Mutating a minibinder against an Actinomycetaceae N-acetyltransferase

The starting design was a 63-residue minibinder that laid a strand and a helix against an N-acetyltransferase from Actinomycetaceae. All structures and binding effects described here were computed from modelled interfaces, and none was measured.

Target sequence: MNFSPCIPAWDGMPTQSPEKLYQAVTNSLWCETAWRDDTLAGLVRVVGDDVSIAYVQDLLVVPELQGQGVGTRLLNDALDRFAHVRQFVLITDDDAKTLAFYARSGLGSAESAAVRCLLRG

Starting binder: MIEYTFGNIDFDIILDKNGEIYEVFIKIPNFKSLSEEEDKLLIAIVKRISDAIKKGKLESDFQ

This is the structural model for those sequences.
């Protein structure tokens, strides 16, 4: 199962250089990393203005640890940290397992709220 | 769970039944300014994230 539940607007590789990732993290509202046995298990990264929008740009869990609560903990920590922000939003894969994951933390589709997410091209 | 703070970086440390570290969550805020020690830690974390992404991307190319 592919678990990059947040779809970054990305070509992936240039944004993952240490220098660019450092820039992304320092310009983010918040980043949380999860670790097991001294190895990265997952991460969540939130961007926005801390008032009107908190956008989850990344929520990633290494494949072998998916389904073990890491993603849920990271998501709930972000929800708690940004409970004061008017919009808490993300973009993710349109598949049942991914949508069920987010629904367990109270996140519904834009369509259920009678709005749309529009993307360039 | 043990909560620990280094500068503005928070750690939630989760122990197993034997009292050994099982899981760590490292929470990194938006920094207005970085101390030298905070910057060193951030750089180390970022390098580890970058290495993990590079490994995961290679796995995706072969899956």
């Amino acid at each position: 199962m592919n678990f990059s539940p947040c779809i970054p607007a990305w070509d992936g590789m240039p944004t993952q250089s240490p220098e660019k990732l450092y820039q992304a993290v320092t310009n983010s509202l918040w980043c949380e990393t999860a670790w097991r046995d001294d190895t990265l298990a997952g991460l969540v990264r939130v961007v926005g203005d801390d008032v009107s929008i908190a956008y989850v740009q990344d929520l990633l869990v290494v494949p072998e640890l998916q389904g073990q609560g890491v993603g849920t903990r990271l998501l709930n920590d972000a929800l708690d940290r940004f409970a004061h922000v008017r919009q808490f939003v993300l973009i993710t894969d349109d598949d049942a397992k991914t949508l069920a994951f987010y629904a367990r933390s109270g996140l519904g589709s834009a369509e259920s709220a009678a709005v749309r997410c529009l993307l360039r091209g | 769970m043990i909560e620990y703070t280094f500068g503005n970086i928070d750690f939630d440390i989760i122990l197993d039944k034997n009292g050994e570290i099982y899981e760590v969550f490292i929470k990194i805020p938006n920094f207005k300014s970085l101390s030298e020690e905070e910057d060193k830690l951030l750089i180390a974390i970022v390098k580890r994230i970058s290495d993990a992404i590079k490994k995961g991307k290679l796995e995706s190319d072969f899956q």

The binder's third strand paired with a target strand, the backbones of Val24, Ile26 and Ile28 hydrogen-bonding to target Trp35, Thr33 and Cys31. Along this strand, binder Tyr22 and Glu23 engaged target Arg36, and binder Phe25 reached target Arg73 and Leu74. The binder's helix set Leu42, Ile43, Val46 and Ile49 against a patch formed by target Pro18, Leu21, Tyr22 and Leu40. Each candidate was compared with the parent sequence, meaning the best design up to that point. The mutations were all in the binder.

1. Ile26Ala + Val46Leu was a far poorer predicted binder. Ala26 kept the strand pairing but no longer covered target Trp35, while Leu46 shifted from target Pro18 toward Val25. Binder Asn30 also lost hydrogen bonds to the target backbone. Uncovering the tryptophan was a plausible cost, though the two mutations were not separated.

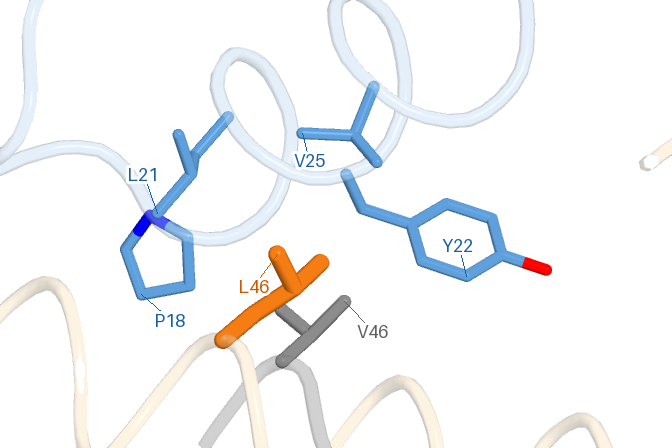
Val46Leu beside target Pro18, Leu21, Tyr22 and Val25, with the old side chain gray, the new one orange and target residues blue. These views use one predicted model apiece and draw its polar contacts as dashes; the text goes by what most predictions agree on, which may be fewer bonds.

2. Lys57Glu left predicted binding about the same. This loop lysine had no steady partner, and the glutamate only grazed target Val61, Val62 and Pro63, so charge seemed to matter little here.

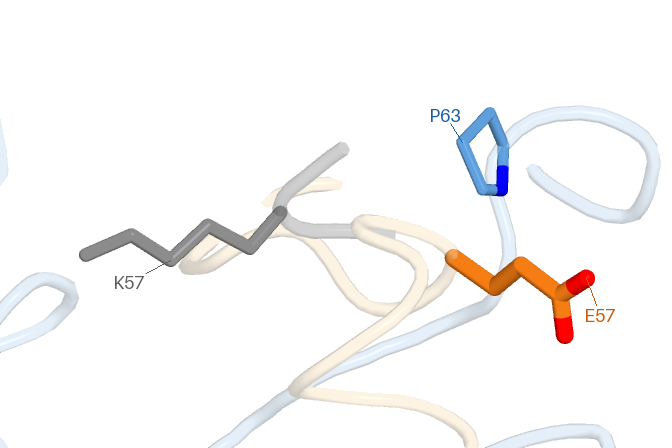
Lys57Glu near target Pro63, with the old binder superposed on the new pose.

3. Glu23Gln + Lys27Leu was predicted to weaken binding greatly. Gln23 still hydrogen-bonded to target Arg36 but could not form the salt bridge. Leu27 removed a positive charge near target Arg73, yet gave up the lysine's packing on target Trp30. Either loss could have outweighed the relief from repulsion.

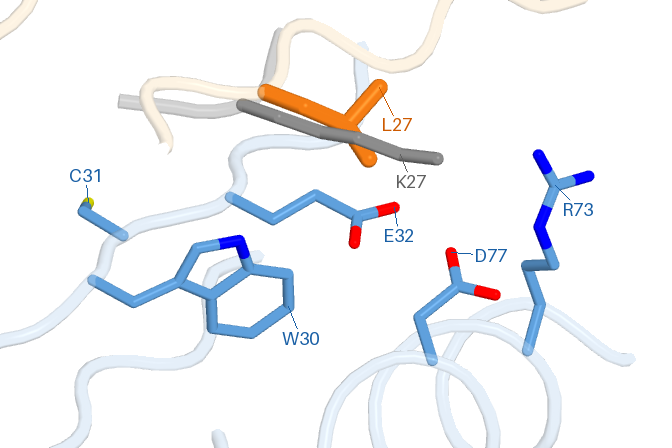
Lys27Leu with target Trp30, Cys31, Glu32, Arg73 and Asp77.

4. Leu34His was predicted to be harmless. The loop leucine had just brushed target Tyr22, and the histidine settled against target Thr26 instead, apparently too peripheral a contact to matter.

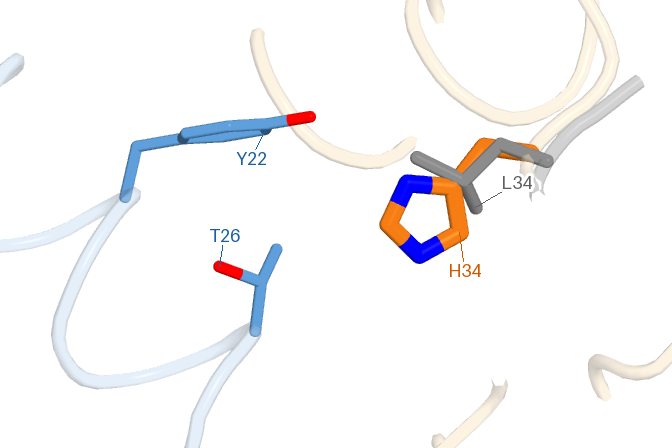
Leu34His near target Tyr22 and Thr26.

5. Tyr22Lys + Ser50Ala was about as likely to bind as the parent sequence, by the model. Lys22 lost the tyrosine's hydrogen bond and packing with target Arg36. Ala50 stayed on target Pro18 but had no hydroxyl for the backbone of target Gln16. Neither hydrogen bond appeared essential.

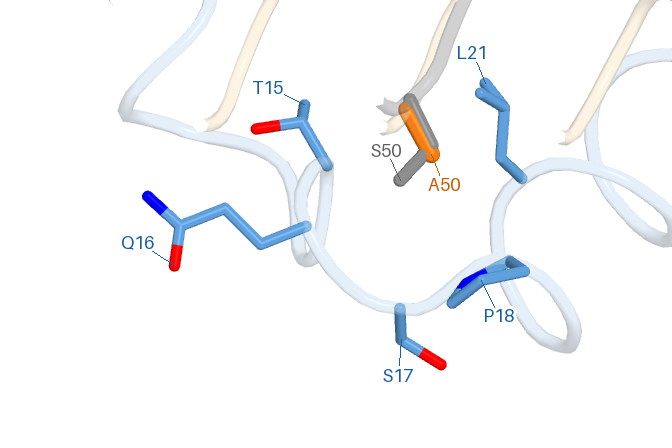
Ser50Ala beside target Gln16, Ser17 and Pro18.

6. Ile28Arg was a much poorer predicted binder. The backbone still paired with target Cys31, but side-chain packing on that cysteine disappeared. A long, charged residue may have been hard to accommodate there, although the contacts alone did not explain so large a drop.

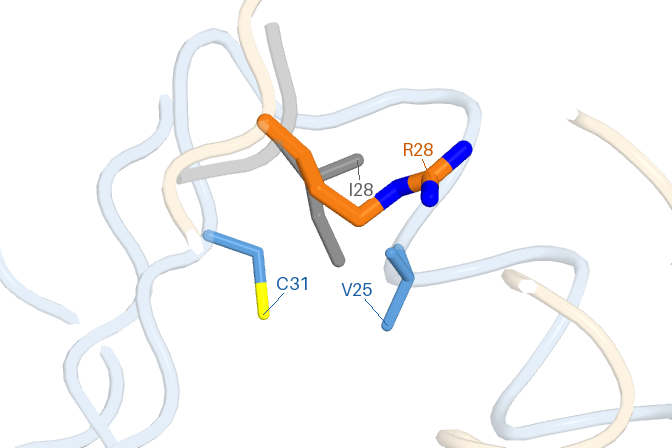
Ile28Arg with target Val25 and Cys31.

7. Pro29Asp + Phe62Asn was predicted to strengthen binding and became the parent sequence. Where the proline had hardly reached the target, Asp29 packed on target Trp30 and formed a salt bridge with target Arg81. Nearby, binder Lys27 gained a salt bridge to target Asp77 and binder Phe31 settled on target Val25 and Thr26, while binder Ile28 lost its packing on target Cys31. Position 62 made no steady contact with either side chain. The new charge pairs offered the likeliest explanation, but neither mutation was tried alone.

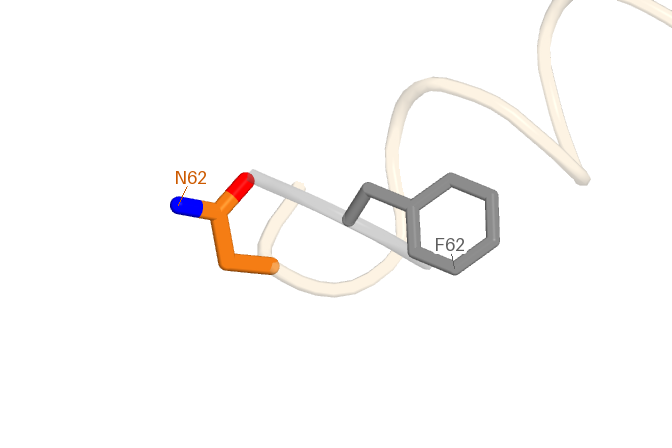
Phe62Asn, with the old binder superposed on the new pose and no target residue near enough to draw.

8. Phe25Val was predicted to be harmful. The ring had spanned target Glu32, Ala34, Arg73 and Leu74, whereas valine reached only Glu32 and Arg73. Although valine suits a strand, it was probably too short to cover the nonpolar surface between the target's strand and helix.

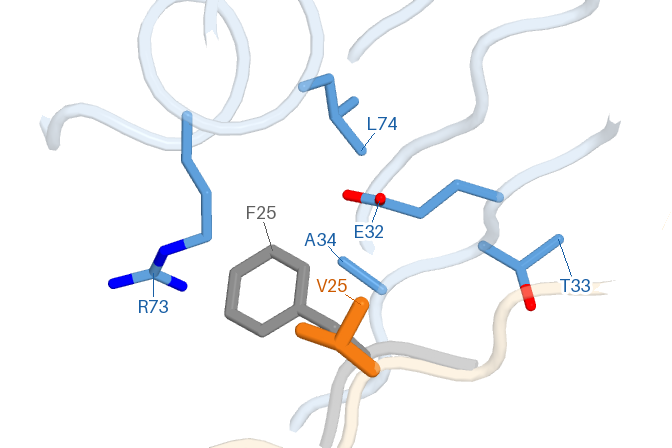
Phe25Val among target Glu32, Ala34, Arg73 and Leu74.

9. Val46Ile made no real difference to predicted binding. Isoleucine retained the packing on target Leu21, Tyr22 and Val25 and also reached Pro18. The patch seemed to have room for the extra carbon without rewarding it.

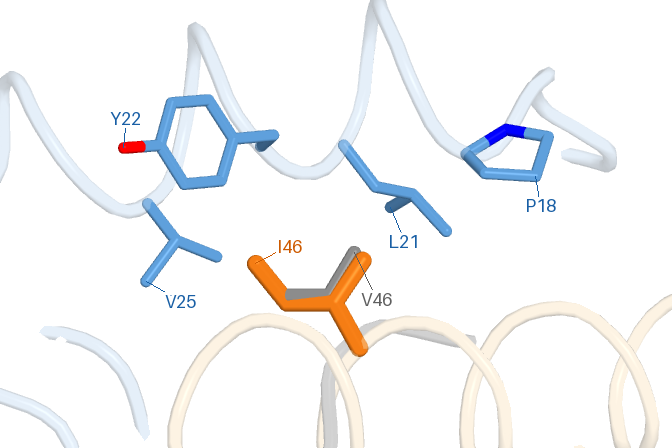
Val46Ile against target Pro18, Leu21, Tyr22 and Val25.

10. Glu59Lys was neutral for predicted binding. The glutamate had lain loosely near the target's N-terminus, and the lysine rested on target Pro63 instead. That such a move changed so little suggested a weakly anchored loop.

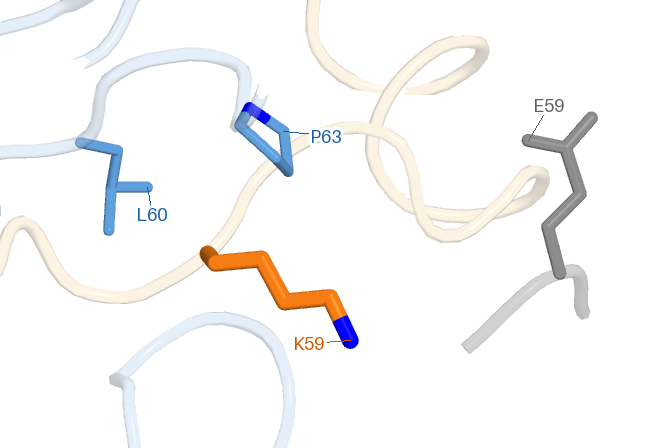
Glu59Lys near target Leu60 and Pro63, with the old binder superposed on the new pose.

11. Ile28Gln was predicted to be harmless. The backbone hydrogen bond to target Cys31 persisted, and in this parent sequence the isoleucine no longer packed on the cysteine, so there was apparently little to lose.

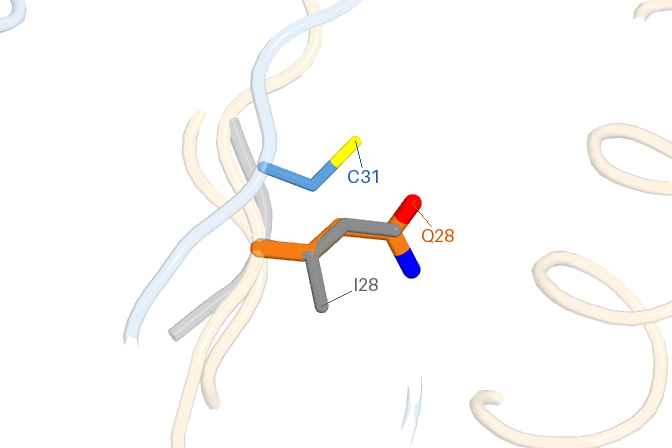
Ile28Gln beside target Cys31.

12. Ile28Ala was neither a better nor a poorer predicted binder. Strand pairing with target Cys31 again survived, though the salt bridge from binder Lys27 to target Asp77 lapsed. Position 28 thus seemed to contribute mainly through its backbone. Arginine's earlier penalty could have reflected its size, its charge or the different parent sequence.

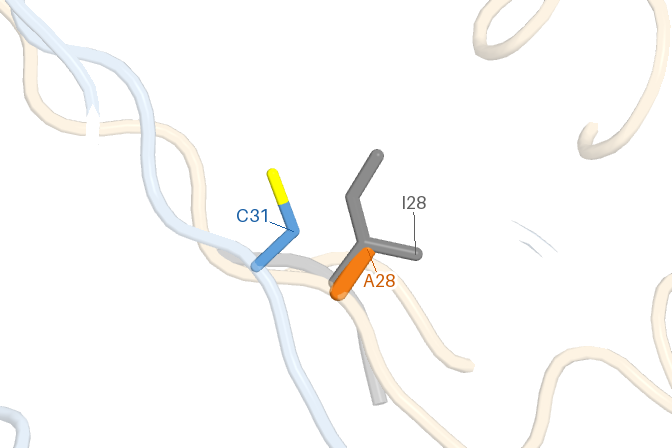
Ile28Ala beside target Cys31.

13. Glu59Gln left the likelihood of binding essentially unchanged, by the model. The glutamine traded a glancing approach to the target's N-terminus for one to target Leu60 and Val61. With acidic, basic and neutral residues faring alike, this side chain appeared unimportant.

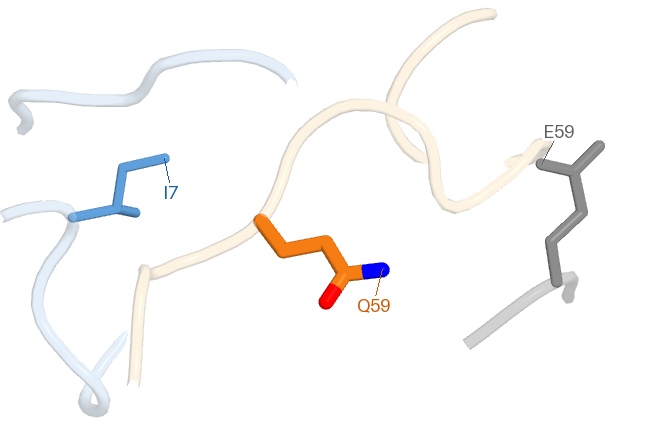
Glu59Gln near target Ile7, with the old binder superposed on the new pose.

14. Asp61Leu was a better predicted binder and was carried forward as the parent sequence. The aspartate had found no steady partner, but leucine packed against target Leu59, Val61 and Phe101. Its backbone hydrogen-bonded to the backbone of target Leu59 and to the side chains of target Thr92 and Tyr102. Binder Glu59 and Ser60 also gained hydrogen bonds, to target Gln66 and Gly12 respectively. Burying a carboxylate in such a hydrophobic pocket would be costly, so leucine probably supplied the anchor that let the tail dock.

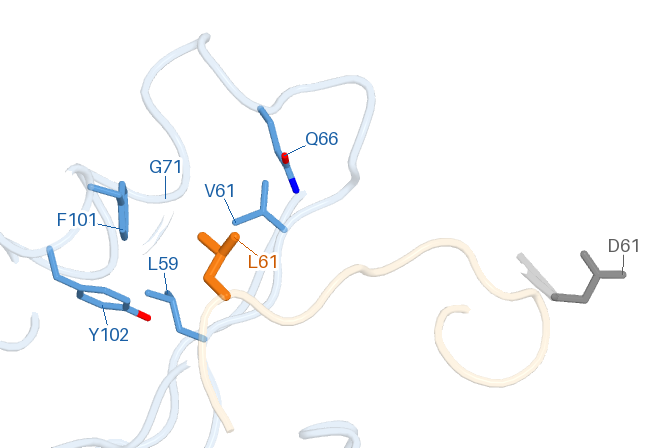
Asp61Leu among target Leu59, Val61, Phe101 and Tyr102.

15. Glu23Ile + Arg48Pro was far less likely to bind, by the model. Ile23 lost the salt bridge and packing with target Arg36. Pro48 still touched target Trp35 but lost the arginine's hydrogen bond to the backbone of target Asp38. Proline also tends to distort a helix, and binder Val46, Ser50 and Ile53 all shed contacts. Either mutation could have been responsible.

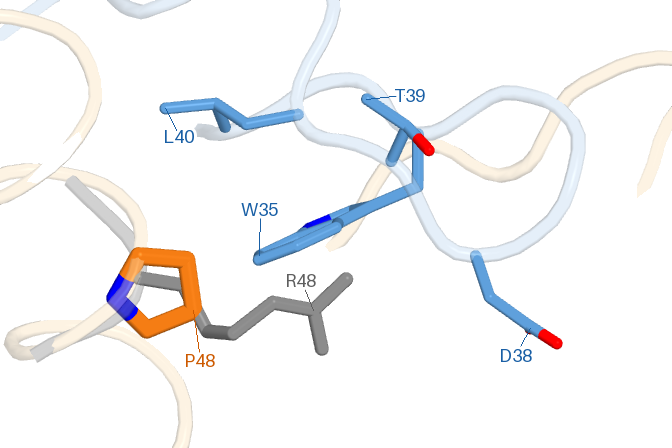
Arg48Pro near target Trp35, Asp38, Thr39 and Leu40.

16. Tyr22Gln + Leu61Trp was predicted to weaken binding. Gln22 largely let go of target Arg36. Trp61 still packed on target Leu59, Val61 and Phe101, but its backbone lost the hydrogen bonds to target Thr92 and Tyr102, and those made by binder Glu59 and Ser60 went too. Since losing binder Tyr22 had been tolerated in candidate 5, an oversized tryptophan unseating the tail was the likelier cause, though it was not isolated.

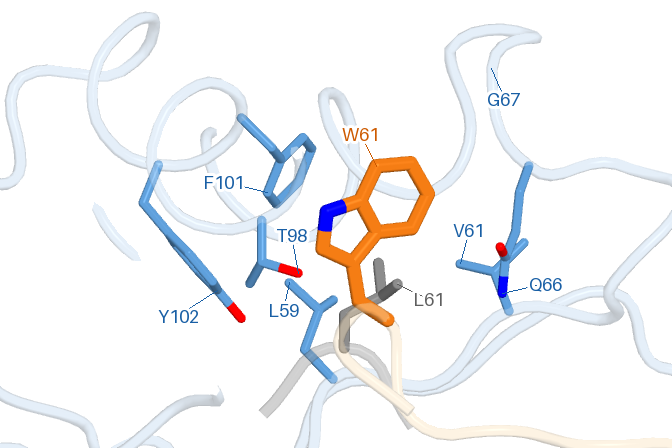
Leu61Trp among target Leu59, Val61, Gln66, Phe101 and Tyr102.

The best design overall was candidate 14, carrying Pro29Asp + Asp61Leu + Phe62Asn. It was a far better predicted binder than the starting design, and its interface was modelled with confidence. Its tail was now docked, with binder Asn62 hydrogen-bonding to the backbone of target Val56, Gln57 and Leu59, and binder Gln63 pairing with target Ile91.

Final binder: MIEYTFGNIDFDIILDKNGEIYEVFIKIDNFKSLSEEEDKLLIAIVKRISDAIKKGKLESLNQ

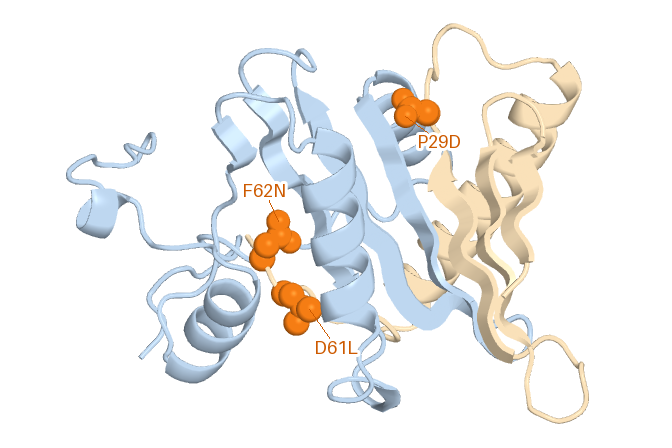
The final complex, with the target pale blue, the binder pale orange and side chains that differ from the start as orange spheres.

For this target, the predictions favored a binder that paired a strand with target Cys31 to Trp35, covered the patch around target Leu21 and Tyr22 with aliphatic helix residues, and anchored its tail beside target Phe101. The clearest side-chain preferences in the binder were a large hydrophobic residue such as phenylalanine at 25 and a medium one such as leucine at 61, while valine or isoleucine served at 46. Paired mutations gave more tentative support to acidic residues at 23 and 29, facing target Arg36 and Arg81, and to keeping Ile26 on target Trp35, Lys27 on target Trp30, and Arg48 near target Asp38. Binder positions 34, 57 and 59 tolerated the changes tried. The predictions argued against shrinking binder Phe25, placing arginine at 28 or leaving aspartate at 61, and less directly against proline within the helix or tryptophan in the tail's pocket.